# Shaping a minibinder for bacterial acyl carrier protein

Bacterial acyl carrier protein poses a mixed chemical problem. The site considered here is a largely helical surface where leucine, valine and methionine lie among aspartates and glutamates, so a binder has to cover nonpolar side chains while accommodating the negative charges beside them.

Target sequence: MNHERVFMLNKIKSAIAKQLSLDVSEVHDDSLIIDDLGADSLDAVELLMELEDQFGVSIPDEDVSELKTVLDIDHYIELKRNENRGNL

The starting minibinder, 64 residues long: SDEERIEMAVRKLKERRADLRAAGIVDTEAGKRALRSQTQRGADILNKRGVDITFEQLEALVLA

A model of the two together, with the target as the first chain:
């Protein structure tokens, strides 16, 4: 994992920890947002809105069900950021 | 957009209402309190993100 990817993953983990009132050390790549980290459905909504704002991406409601783990969110944000930065 | 964020919140609150209905408590005082508490929280989340909506407006959408 290069430095840019580690930086991004750490930013995402920090955002998750902040929104869920956790220590960042409790947030692992394979953590399930709801089952492991204790978020309810509105916590997840609020988290996703924060990530949209922080990273300048849009997360359509139909994609929300795919975002179960910290790593799912990381991969999704990276994919959406690359789409926004695409040159034609 | 504000509309998309409102729709996302409404969908989750309607799911909560359906869960309360399936548990047989949606019309009880405890079920009503739980749904109103979550609806207020949804309104607070939206307003924190700059979406101007009142509790009453959100509640109307959830109950529609």
């Amino acid at each position: 994992m290069n430095h840019e990817r580690v930086f991004m993953l750490n930013k995402i983990k920090s955002a998750i920890a902040k929104q869920l009132s956790l220590d960042v050390s409790e947030v692992h790549d394979d953590s399930l947002i709801i089952d492991d980290l204790g978020a309810d459905s509105l916590d997840a909504v609020e988290l996703l809105m924060e990530l949209e704002d922080q990273f300048g991406v849009s997360i359509p409601d139909e994609d929300v069900s795919e975002l179960k783990t910290v790593l799912d969110i990381d991969h999704y944000i990276e994919l959406k950021r690359n789409e926004n930065r695409g040159n034609l | 957009s504000d509309e998309e964020r409102i729709e996302m919140a409404v969908r989750k609150l309607k799911e909560r209402r359906a869960d309360l209905r399936a548990a047989g408590i949606v019309d009880t005082e405890a079920g009503k309190r739980a749904l109103r508490s979550q609806t207020q929280r949804g309104a607070d989340i939206l307003n924190k993100r700059g979406v101007d909506i009142t509790f009453e407006q959100l509640e109307a959408l959830v109950l529609a």

All structures and outcomes here are computational predictions, and none comes from an experiment. Each round mutates the reference, meaning the best design so far. Mutations always belong to the binder, and target residues are identified as such.

## 1. R41->E

When R41->E is introduced into the starting design, predicted binding is greatly weakened. R41, on helix 2, forms salt bridges with target D40 and D43 and rests against target L42. Glutamate would put a negative charge beside both acids, and repulsion probably explains why the variant finds no reliable placement.

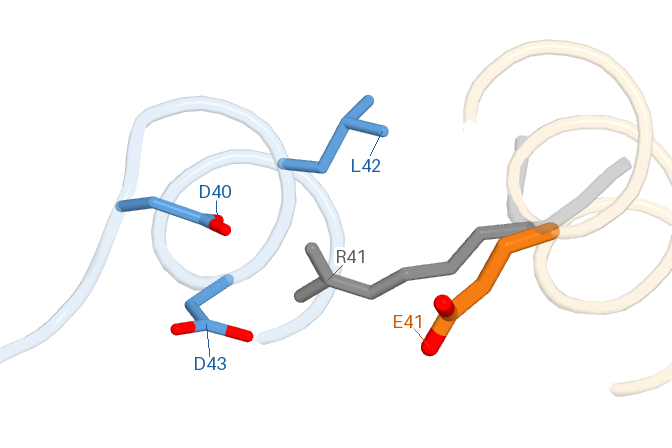
R41->E overlaid on the reference pose, with the old side chain gray, the new one orange and target D40, L42 and D43 blue. These views use one predicted model apiece and draw its polar contacts as dashes; the description keeps to bonds found in a majority of the models.

## 2. R5->M and Q38->N

Given R5->M and Q38->N, the variant is expected to fall far short of the reference in binding. R5, on helix 1, pairs with target E52 and D53, lies against target M49 and hydrogen-bonds to its backbone. Q38, on helix 2, touches target L42. Methionine cannot supply arginine's polar interactions, a plausible reason for the uncertain docking, although the shorter side chain at 38 may contribute.

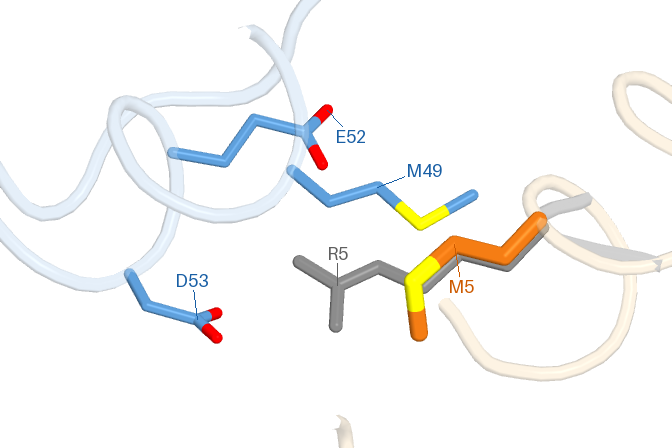
R5->M overlaid on the reference pose, near target M49, E52 and D53.

## 3. E4->L

Variant E4->L gives a predicted affinity loss. E4, on helix 1, only grazes target S58, yet with leucine the binder has no dependable position. The contacts do not explain this result.

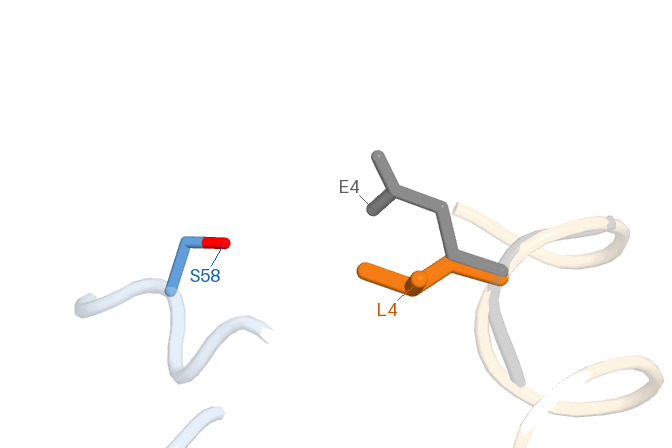
E4->L overlaid on the reference pose, beside target S58.

## 4. R49->F

When R49->F is introduced, predicted binding is greatly improved. R49, on helix 2, contacts target M49 and E50 and forms salt bridges with target E50 and D53. Phenylalanine gives up the bridges and lies against target E46, M49, E50 and D53. Covering the methionine and the carbon portions of those acids with a ring appears to be worth more than pairing charges here. This variant becomes the reference.

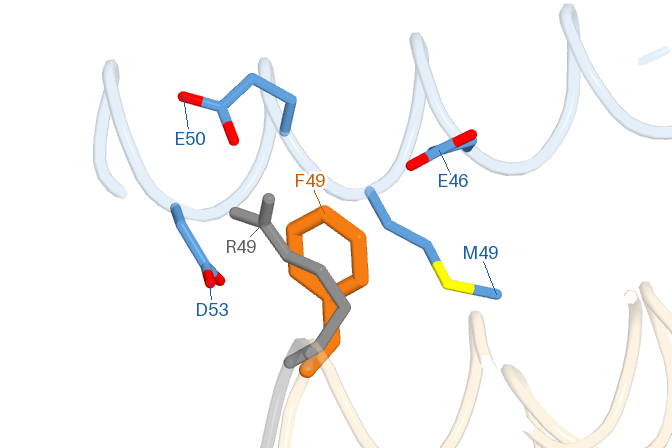
R49->F among target E46, M49, E50 and D53.

## 5. I45->L

Given I45->L, the variant is expected to bind far less well than the reference. I45, on helix 2, sits against target L42 and E46, whereas the leucine variant has no well-defined binding mode. The two residues match in size and differ in branching, which suggests that shape matters at this position.

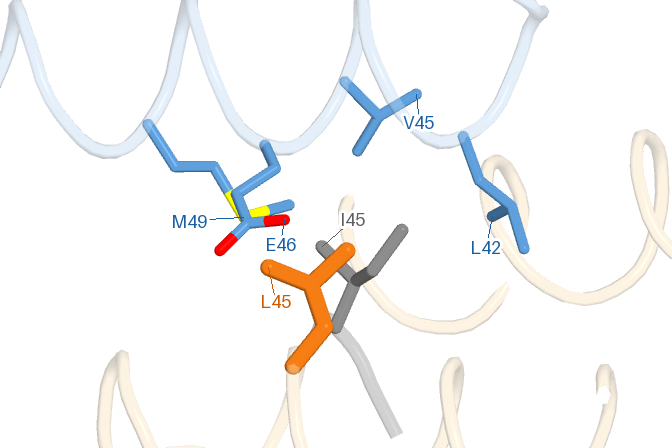
I45->L with target L42, V45, E46 and M49.

## 6. Q38->Y and K48->N

Combining Q38->Y and K48->N brings a large predicted affinity loss. On helix 2, Q38 touches target L42 and K48 forms a salt bridge with target E46. The variant cannot be placed convincingly. Tyrosine may crowd the site and asparagine lacks the charge for the bridge, but the two effects cannot be separated.

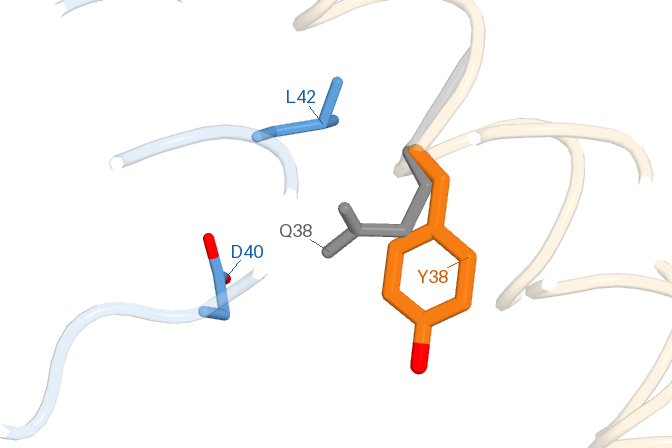
Q38->Y overlaid on the reference pose, near target D40 and L42.

## 7. R11->M and F49->T

When R11->M and F49->T enter together, modelled binding is much weaker. Methionine removes the charge that R11, on helix 1, offers target D61, and threonine is probably too small to replace the ring over target M49 and its acidic neighbours. Either change could account for the unresolved docking.

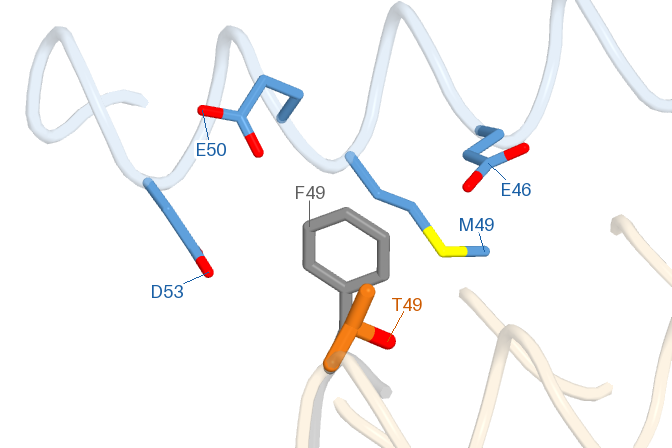
F49->T overlaid on the reference pose, with target E46, M49, E50 and D53.

## 8. L13->R

Given L13->R, binding is expected to fall far below that of the reference. L13, on helix 1, makes only glancing contact with target L42, which hardly explains why the variant loses a clear placement. Arginine may disturb a nonpolar spot or the binder's own packing.

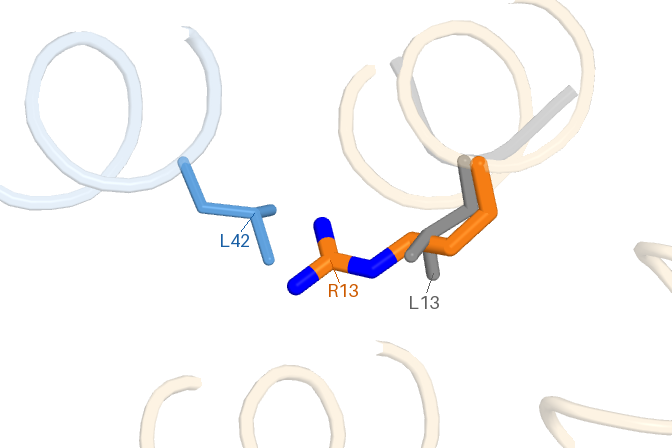
L13->R overlaid on the reference pose, beside target L42.

## 9. R41->F

Variant R41->F shows a large predicted affinity loss. A ring might cover target L42, but it cannot replace the salt bridges to target D40 and D43, and no trustworthy complex emerges. The exchange that helps at binder position 49 does not transfer here.

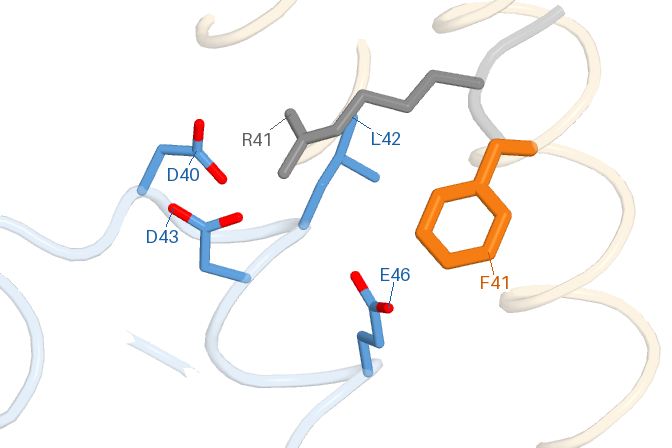
R41->F with target D40, L42, D43 and E46.

## 10. R41->M

When R41->M is introduced, computed binding drops sharply. Methionine is long and flexible like arginine, but offers target D40 and D43 no positive charge, and the binder's position is again uncertain. Nonpolar reach alone seems insufficient.

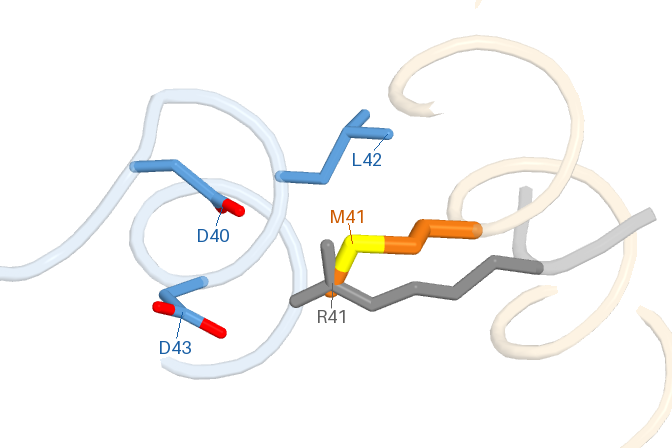
R41->M with target D40, L42 and D43.

## 11. M8->N and K48->T

Given M8->N and K48->T, the variant is expected to trail the reference in binding by a wide margin. M8, on helix 1, nestles against target V45, D61 and V64, and a short polar asparagine likely suits those valines poorly. Threonine also forfeits the salt bridge from K48 to target E46. The variant docks unreliably, and either mutation could be responsible.

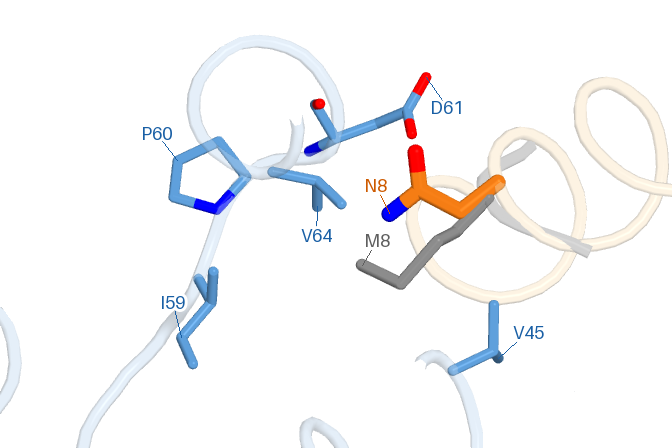
M8->N overlaid on the reference pose, among target V45, I59, P60, D61 and V64.

## 12. K12->A

Variant K12->A gives a predicted affinity gain. K12, on helix 1, contacts target S41 and V45 without forming a salt bridge, while alanine keeps the contact with target S41. Removing a bulky, unpaired charge beside a nonpolar patch may let the surfaces meet more easily. A12 joins F49 in the reference.

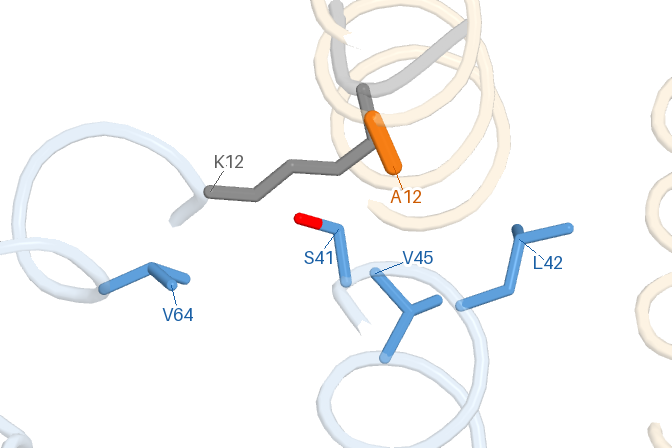
K12->A with target S41, L42, V45 and V64.

## 13. E7->K and A43->L

When E7->K and A43->L are introduced, predicted binding is improved. E7, on helix 1, holds a negative charge close to target D61, and lysine keeps the contact without that repulsion. Binder position 43, on helix 2, makes no consistent target contact with either side chain.

Elsewhere, E4 gains a hydrogen bond to the backbone of target D61, and I45 reaches target M49. Q38 leaves target L42, and R11 stops pressing against target D61 while keeping its salt bridge. Charge relief is a plausible cause of the gain, but L43 could help indirectly. Both mutations carry forward.

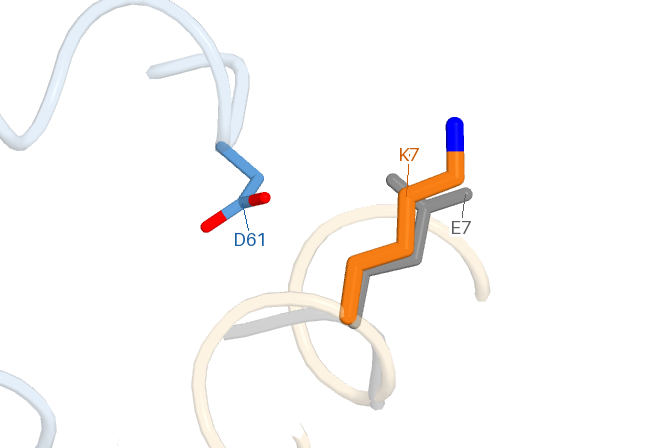
E7->K beside target D61.

## 14. R41->K and F49->L

Given R41->K and F49->L, the variant is expected to fall far short of the reference in binding. Lysine preserves the bridges to target D40 and D43 and the contact with target L42. Leucine retains target M49 but loses target E46, E50 and D53. Binder M8 and L46 now meet target M49, while I45 loses it. The reduced coverage points toward F49->L, although lysine is not tested alone and may carry its own cost.

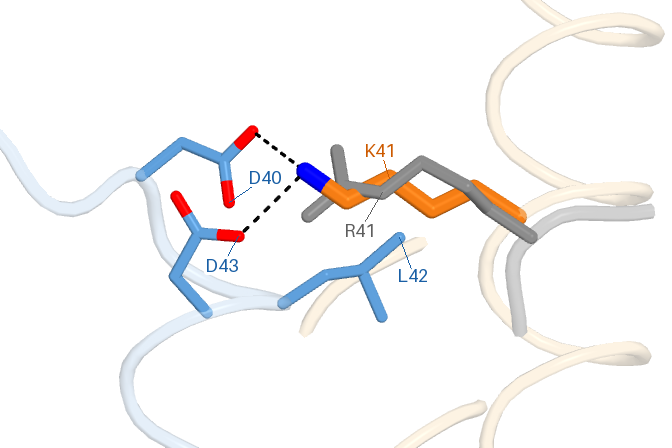
R41->K with target D40, L42 and D43.

## 15. E4->Y and R41->V

Pairing E4->Y with R41->V gives a predicted affinity loss. Tyrosine keeps E4's contact with target P60 but loses the hydrogen bond to the backbone of target D61. Valine still touches target L42 but cannot bridge to target D40 and D43. Each position gives up polar interactions, so both may contribute.

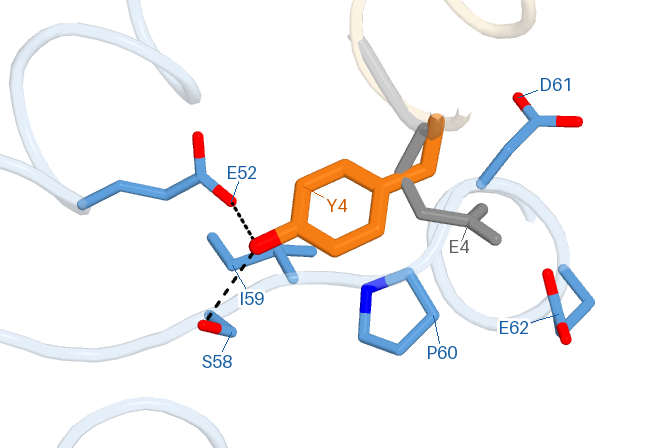
E4->Y near target E52, S58, I59, P60, D61 and E62.

## 16. L46->V

When L46->V is introduced, predicted binding is essentially unchanged. At this helix 2 position, both leucine and valine only brush target M49, so little seems to be at stake. The reference keeps L46.

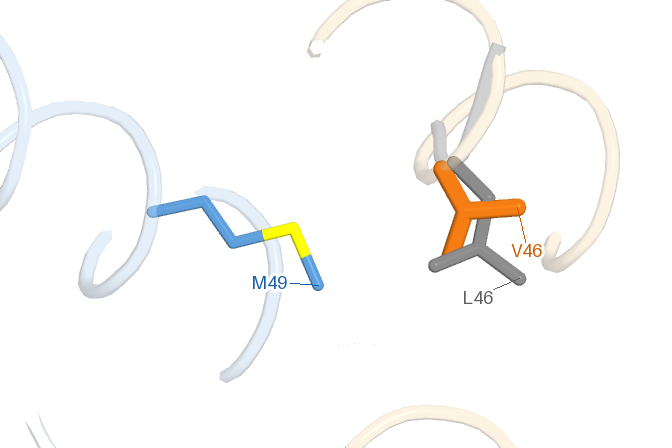
L46->V beside target M49.

## 17. T39->I

Given T39->I, the variant is expected to roughly equal the reference in binding. Neither side chain makes lasting contact with the target from this helix 2 position, which fits the neutral result. The reference keeps T39.

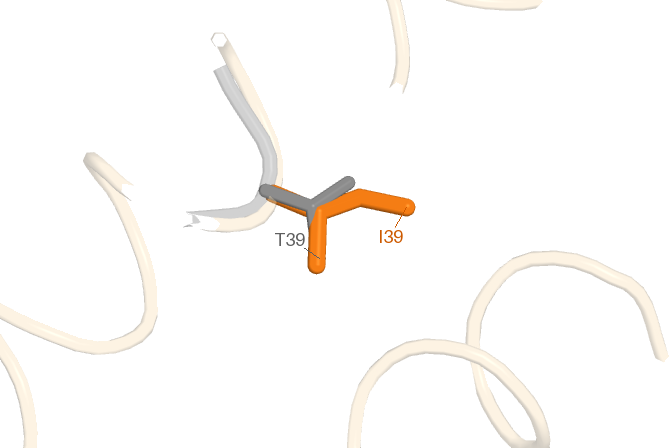
T39->I, with no target residue close enough to be drawn.

## What this target wants from a binder

The best design is the reference from round 13. It carries E7->K, K12->A, A43->L and R49->F, has a confidently modelled interface, and is predicted to bind far better than the start.

Final sequence: SDEERIKMAVRALKERRADLRAAGIVDTEAGKRALRSQTQRGLDILNKFGVDITFEQLEALVLA

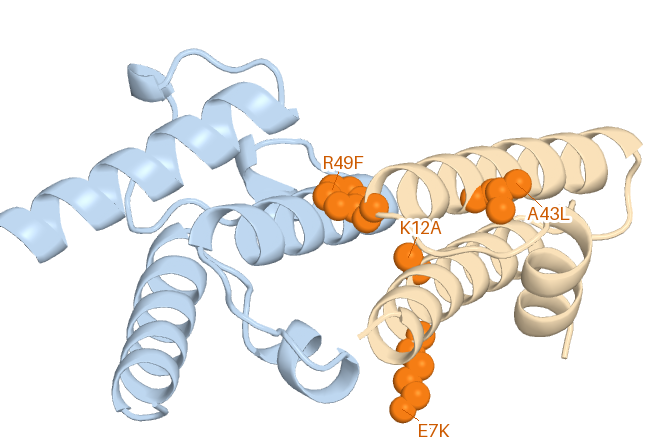
The final complex, with the target pale blue, the binder pale orange and side chains that differ from the start as orange spheres.

The predictions favor positive charge where it meets a particular acid. The clearest case is R41, facing target D40 and D43. The pairings of R5 with target E52 and D53, K7 and R11 with target D61, and K48 with target E46 fit the same pattern, though their support comes from double mutations.

Over the nonpolar patch, the predictions favor closely fitted side chains: an aromatic ring at binder position 49 covering target M49, isoleucine at 45 against target L42 and M49, a small alanine at 12 and leucine at 13. Methionine at 8 probably suits target V45, I59 and V64. At the edge, they favor keeping E4, which hydrogen-bonds to the target backbone, while binder positions 39 and 46 tolerate the changes tried.

The predictions disfavor acidic or nonpolar residues at binder position 41, leucine at 45, and probably an acid at 7 or a smaller side chain at 49. They also disfavor lysine at 12 and arginine at 13, so even on this acidic target, a positive charge appears to help only in the right place.